# Nanobody mutations against a Halomicrobium ArsR family regulator

The target is an ArsR family transcriptional regulator from Halomicrobium.

Target sequence: MDGPDSDDTAWHVVAEHDDAAALIDTLLELDPEASFTKTELSDRADVPLKSLYLNGTLDAVTELGLLEKRERDGEEPLYSVDDDSDAFAAARSFGNVTRAAASTEP

Starting nanobody, numbered sequentially along the chain: QVQLQESGGGLVQPGGSLRLSCAASGSTFGIEDMGWYRQDPGKGRELVALIGRDGGTNYAGSVKGRFTISRDNAKNTVYLEMSSLKPEDTAVYYCNAIRPISPGVFSNFWGQGTQVTVSS

Backbone model:
Amino acid sequence: MDGPDSDDTAWHVVAEHDDAAALIDTLLELDPEASFTKTELSDRADVPLKSLYLNGTLDAVTELGLLEKRERDGEEPLYSVDDDSDAFAAARSFGNVTRAAASTEP
Amino acid sequence: QVQLQESGGGLVQPGGSLRLSCAASGSTFGIEDMGWYRQDPGKGRELVALIGRDGGTNYAGSVKGRFTISRDNAKNTVYLEMSSLKPEDTAVYYCNAIRPISPGVFSNFWGQGTQVTVSS
Repeated sequence: MDGPDSDDTAWHVVAEHDDAAALIDTLLELDPEASFTKTELSDRADVPLKSLYLNGTLDAVTELGLLEKRERDGEEPLYSVDDDSDAFAAARSFGNVTRAAASTEP
Repeated sequence: QVQLQESGGGLVQPGGSLRLSCAASGSTFGIEDMGWYRQDPGKGRELVALIGRDGGTNYAGSVKGRFTISRDNAKNTVYLEMSSLKPEDTAVYYCNAIRPISPGVFSNFWGQGTQVTVSS
């Protein structure tokens, strides 16, 4: 699959990238004042680095507006949640609504 | 813990020049990248330029060749020389710095912003 275009939705990204849902779930818990390497995101999401980097999951989620990528000369890129974006706000709201509906703790 | 203080914004005509400055104070040990982002009302922040501790730079394509970032590590200060300014450069410009916390994790620090307006 080619990477997502500007018209793709989060549902297309999740359908095309096996680990996108796990990554998004992790992003919702990250400190918005911190930035992370891809290796750290891989560790926190418990998702193989190959899936995030080589299979394009990280780039696809970034293009959705959930992450902001910082390119650095001579250093690996850093990623931070884009907590001011409409996409991030919607993802958090969806998580909150569905958690309340699905929360059946014994 | 790290405070960033911007200066140098203002109103200029198209084709004009400005120099932004940003000084870091407080717990500045370990600051790595410093740089500039900008933001139009109602939109997300856009990277303008970054400079690493060793002087490596990265520029947004829209400003490459017109803006120059530089850094004085002794003063913990970053500068943005802006030339050939266009109305599209109008934005609030924010200084940014990062400092490592642990492997693969960095704290971000932001200034309060300085307005740049390019209008005839």

All structures and binding effects are computed rather than measured.

## D54G/F106L

Combining D54G in the binder's CDR2 with F106L in CDR3 ranks far worse than the starting design. Originally, F106 forms a backbone hydrogen bond with target S35 and rests against target L78, while D54 has no stable contact. The variant cannot be placed reliably on the target, and this pair does not separate the two effects.

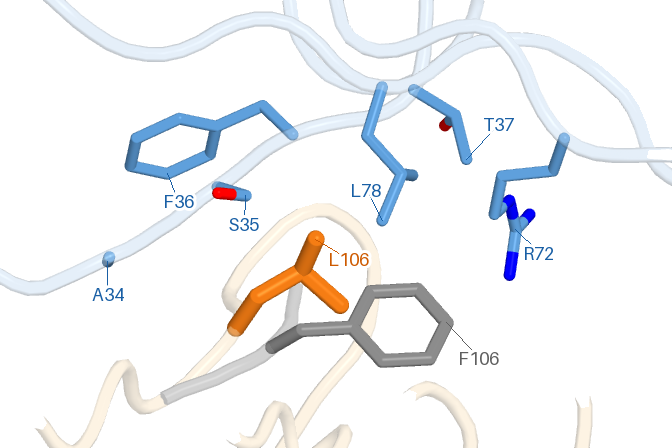
F106L overlaid on the earlier pose near target S35 and L78, with the old side chain gray, the new one orange and target residues blue. Only one of the repeated predictions is pictured each time, with dashes for its possible hydrogen bonds; a bond that most other predictions lack is treated as absent in the text.

## F106K/N108Q

F106K/N108Q, both in CDR3, gives a large predicted loss. In the current lead, N108 pairs its backbone with target E33 and hydrogen-bonds to target S35 and R70. No dependable pose emerges for the variant. A charge beside hydrophobic target L78, or an amide that overshoots its partners, could be responsible.

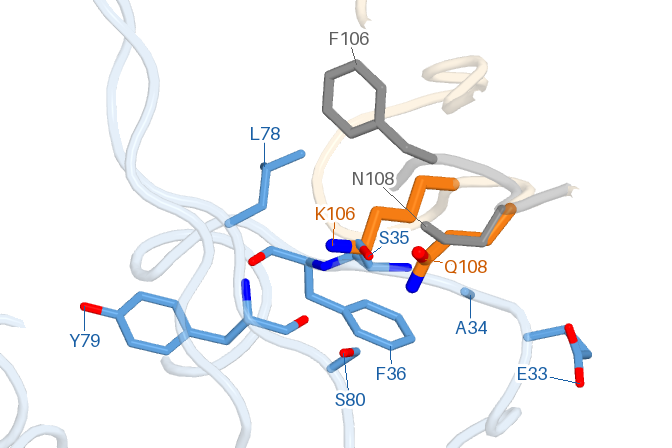
F106K/N108Q superimposed on the earlier pose, with target E33, S35 and L78.

## I98V/V105L

The CDR3 variant I98V/V105L comes out far behind in the prediction. Binder I98 grazes target R70, R72 and L78, and valine no longer reaches R72. Binder V105 lies against target F36 and E40, whereas leucine keeps only F36. Although binder F106 gains packing on target S35, one or both of these conservative mutations may spoil a close fit.

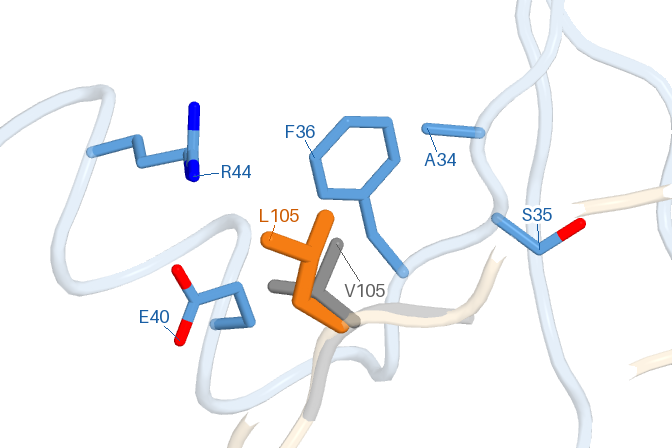
V105L beside target F36 and E40.

## G104V

With G104V in CDR3, predicted binding is much weaker. Glycine makes a backbone hydrogen bond with target T37, and the valine variant has no reliable placement. A β-branched side chain may crowd the target or disfavor the loop conformation that this bond requires.

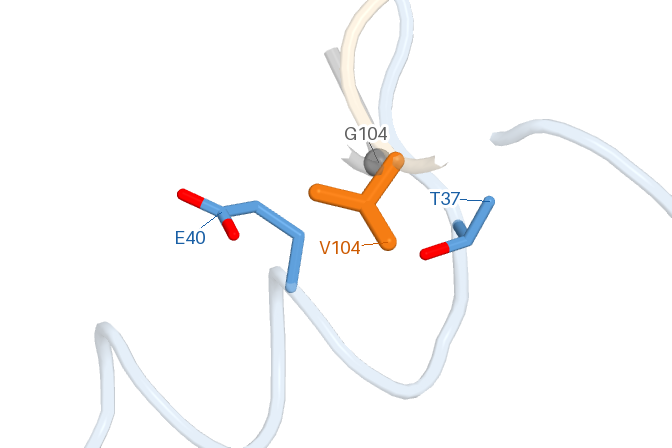
G104V with target T37 and E40.

## G104Y/F106Y

G104Y/F106Y underperforms the current lead in silico by a wide margin. Both tyrosines retain the backbone bonds to target T37 and S35, and Y106 still meets target L78. Binder Y104 adds packing against target E40, as does framework Y37 against target R70. These contacts do not explain the loss.

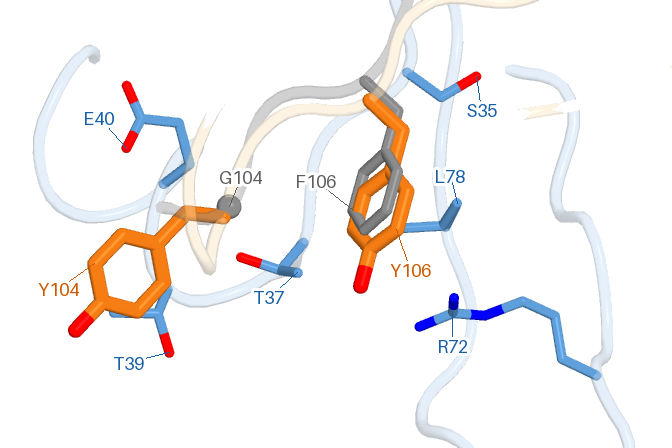
G104Y/F106Y among target S35, T37, E40 and L78.

## G56A/F106Y

Pairing G56A in CDR2 with F106Y ranks worse. Y106 preserves the contacts of phenylalanine, while A56 loses glycine's light touch on target D73. Binder N58 now packs against D73, and binder L50 loses its packing on target R70. A shift in CDR2 is plausible, but the tyrosine hydroxyl could also contribute.

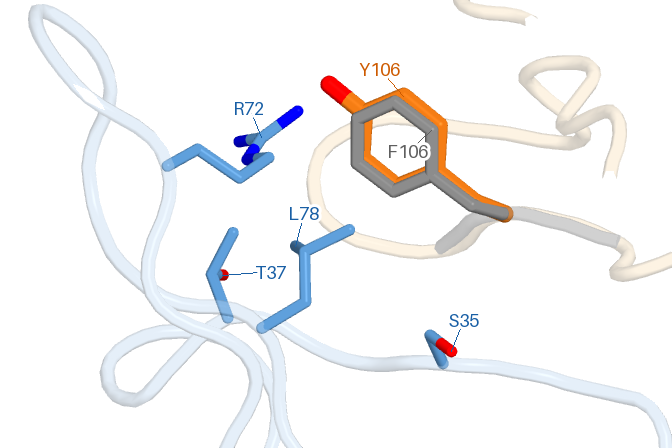
F106Y near target S35, R72 and L78.

## F106L/N108D

A large predicted loss follows F106L/N108D, and the modelled pose is too uncertain to assign contacts. Leucine removes the aromatic ring next to target L78. Aspartate gives up asparagine's side-chain hydrogen-bond donor and brings negative charge toward target E33. Either change could unsettle CDR3.

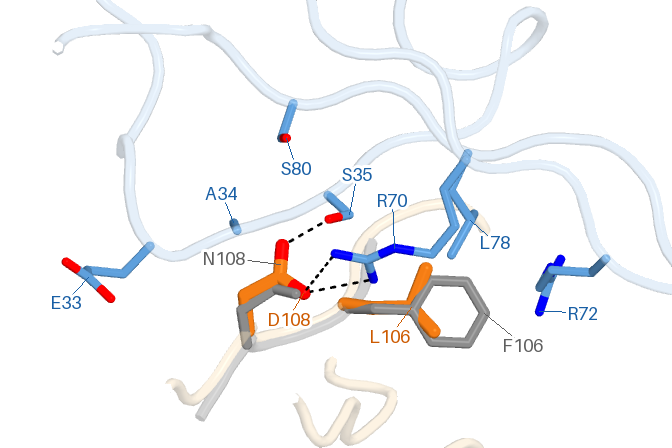
F106L/N108D with target E33, S35, R70 and L78.

## G56D

G56D ranks far worse than the current lead. Binder G56 lies at the edge of contact with target D73, and the variant yields no trustworthy pose. Repulsion between the aspartates is possible, although simply replacing a small, flexible glycine may be enough.

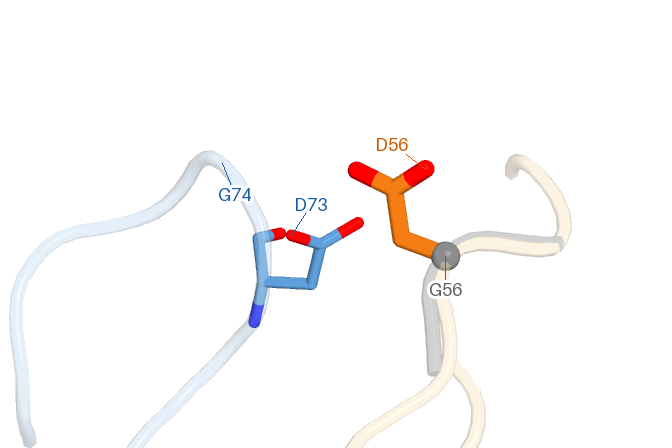
G56D laid over the earlier pose beside target D73 and G74.

## G104N/F106G

Predicted binding is far weaker for G104N/F106G. The original residues pair with the backbone of target T37 and S35, but the variant's placement is unresolved. Adding a side chain at 104 while removing the ring that meets target L78 may disrupt this pairing, though neither mutation is isolated here.

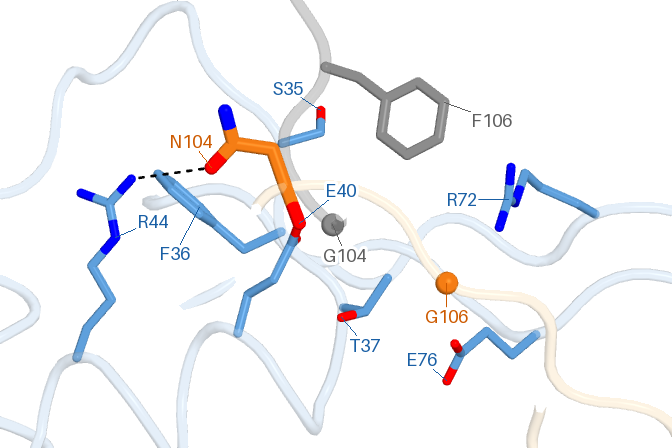
G104N/F106G alongside target S35, F36 and T37.

## N96E

N96E, at the base of CDR3, comes out behind in the prediction. Its hydrogen bond to target R70 becomes a salt bridge, but binder N108 loses its own bond to R70 while gaining packing on target E33 and A34. The charge pair may cost more in the surrounding polar network than it returns.

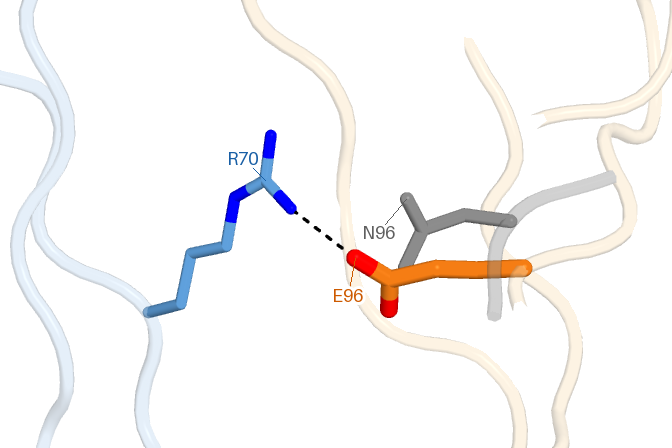
N96E and target R70.

## S107V

S107V in CDR3 outperforms the starting design in silico and becomes the current lead. Serine only brushes target E33, and valine lightly touches both E33 and A34. Neighboring binder N108 gains a hydrogen bond to the target E33 backbone. Valine favors extended conformations, so it may steady this segment along the target strand.

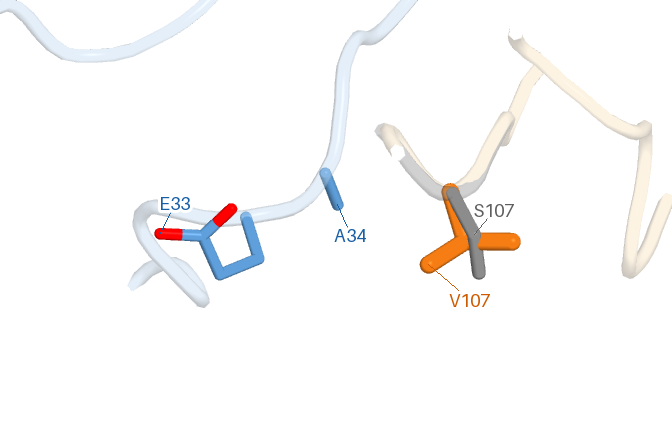
S107V next to target E33 and A34.

## D54G

Added to the lead carrying V107, D54G ranks far worse. Binder D54 has no persistent target contact and the variant lacks a reliable pose, so contacts offer no explanation. Aspartate may support the shape of CDR2. The result also suggests that D54G could account for the earlier D54G/F106L loss by itself.

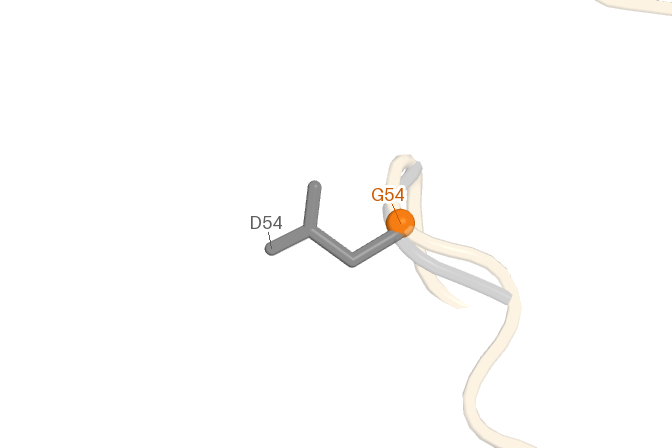
D54G overlaid on the earlier pose, with no target residue close enough to draw.

## R99Q/V107I

The CDR3 pair R99Q/V107I gives a predicted gain, and both mutations are carried into the current lead. Isoleucine packs against target E33, where valine made only glancing contact. Neither arginine nor glutamine at 99 engages the target steadily. Fuller packing is a plausible cause, but an indirect contribution from R99Q cannot be excluded.

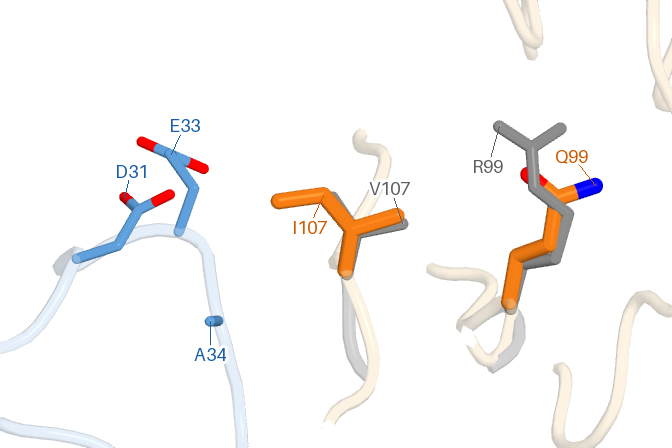
R99Q/V107I with target D31, E33 and A34.

## D33G/L50V

D33G in CDR1 together with L50V in CDR2 underperforms in silico. In the current lead, binder D33 forms salt bridges with target R70 and R72, and L50 lies against both arginines. Glycine loses the bridges, and the shorter valine only skims target R70 and E71. Lost charge pairing, lost packing or both probably underlie the result.

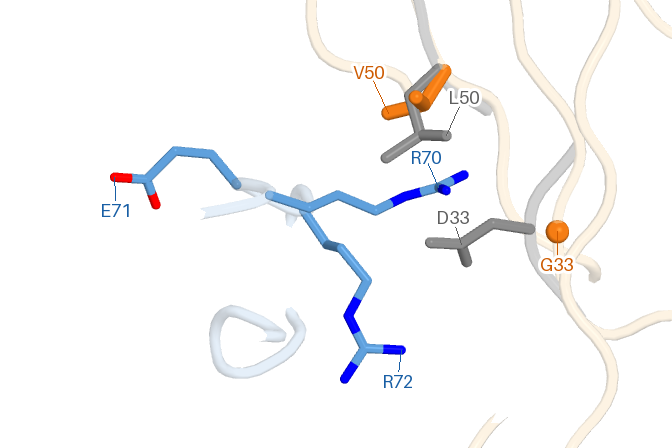
D33G/L50V near target R70, E71 and R72.

## G56H/T57Y

With G56H/T57Y in CDR2, predicted binding is weaker. Histidine turns a marginal contact with target D73 into packing, while tyrosine, like threonine, hardly reaches that residue. Binder Y37 also recovers the hydrogen bond to target R70 seen in the starting design. The added contacts leave the loss unexplained.

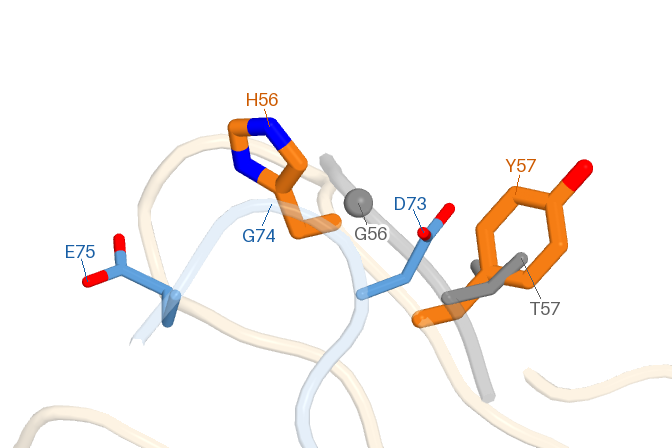
G56H/T57Y beside target D73, G74 and E75.

## G56L

G56L comes out far behind the current lead in the prediction. Leucine packs against target D73 and binder Y37 bonds to target R70, but R70 loses its salt bridge with binder D33 and its packing with binder I98. A side chain at 56 may shift the binder's seating, consistent with the losses of the other variants at this position.

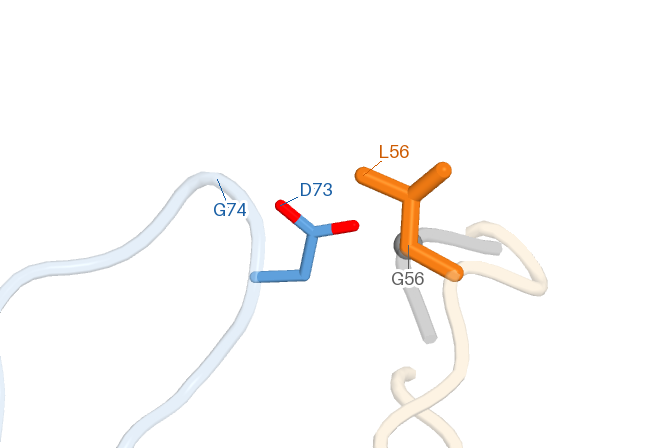
G56L with target D73 and G74.

## G56A/N108P

G56A/N108P produces a large predicted loss. Alanine keeps a faint contact with target D73. Proline, which has no backbone NH or polar side chain, loses the hydrogen bonds of N108 to target E33, S35 and R70. Binder D33 also loses its bridge to R70, and binder D54 approaches the like-charged target E75. Proline is a likely cause, though G56A may contribute.

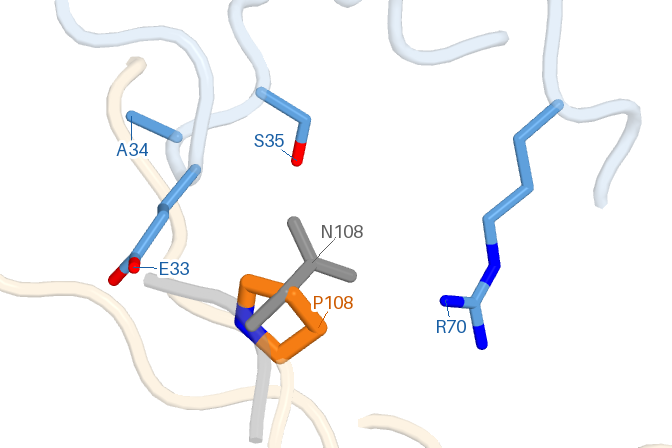
N108P among target E33, A34, S35 and R70.

## R99Q/S107I and what the target favors

The best design overall carries R99Q/S107I relative to the starting nanobody and ranks far better in the prediction.

Final sequence: QVQLQESGGGLVQPGGSLRLSCAASGSTFGIEDMGWYRQDPGKGRELVALIGRDGGTNYAGSVKGRFTISRDNAKNTVYLEMSSLKPEDTAVYYCNAIQPISPGVFINFWGQGTQVTVSS

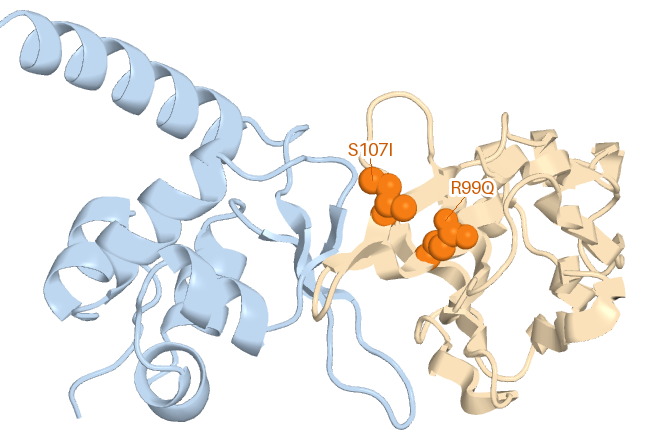
The final complex, with the target pale blue, the binder pale orange and side chains that differ from the start as orange spheres.

The predictions favor a CDR3 that runs along the target as a strand, with binder G104, F106 and N108 pairing with the backbone of target T37, S35 and E33. They prefer glycine at 104, valine at 105 against target F36 and E40, phenylalanine at 106 against target L78, and asparagine at 108 bonding to target S35 and R70. The last three preferences rest on paired mutations only. At 107, a β-branched hydrophobic side chain beside target E33 is favored over serine.

Target R70 and R72 form the other center of the modelled interface. Binder D33 supplies negative charge to both, L50 supplies hydrophobic packing, and I98 and a neutral N96 also engage R70. Nearby, binder N58 bonds to the backbone of target E71.

The predictions argue against replacing binder G56 or G104, changing D54 to glycine, or placing glutamate at 96. An added contact is not sufficient grounds for a mutation, since several variants gain packing or a salt bridge and still rank worse.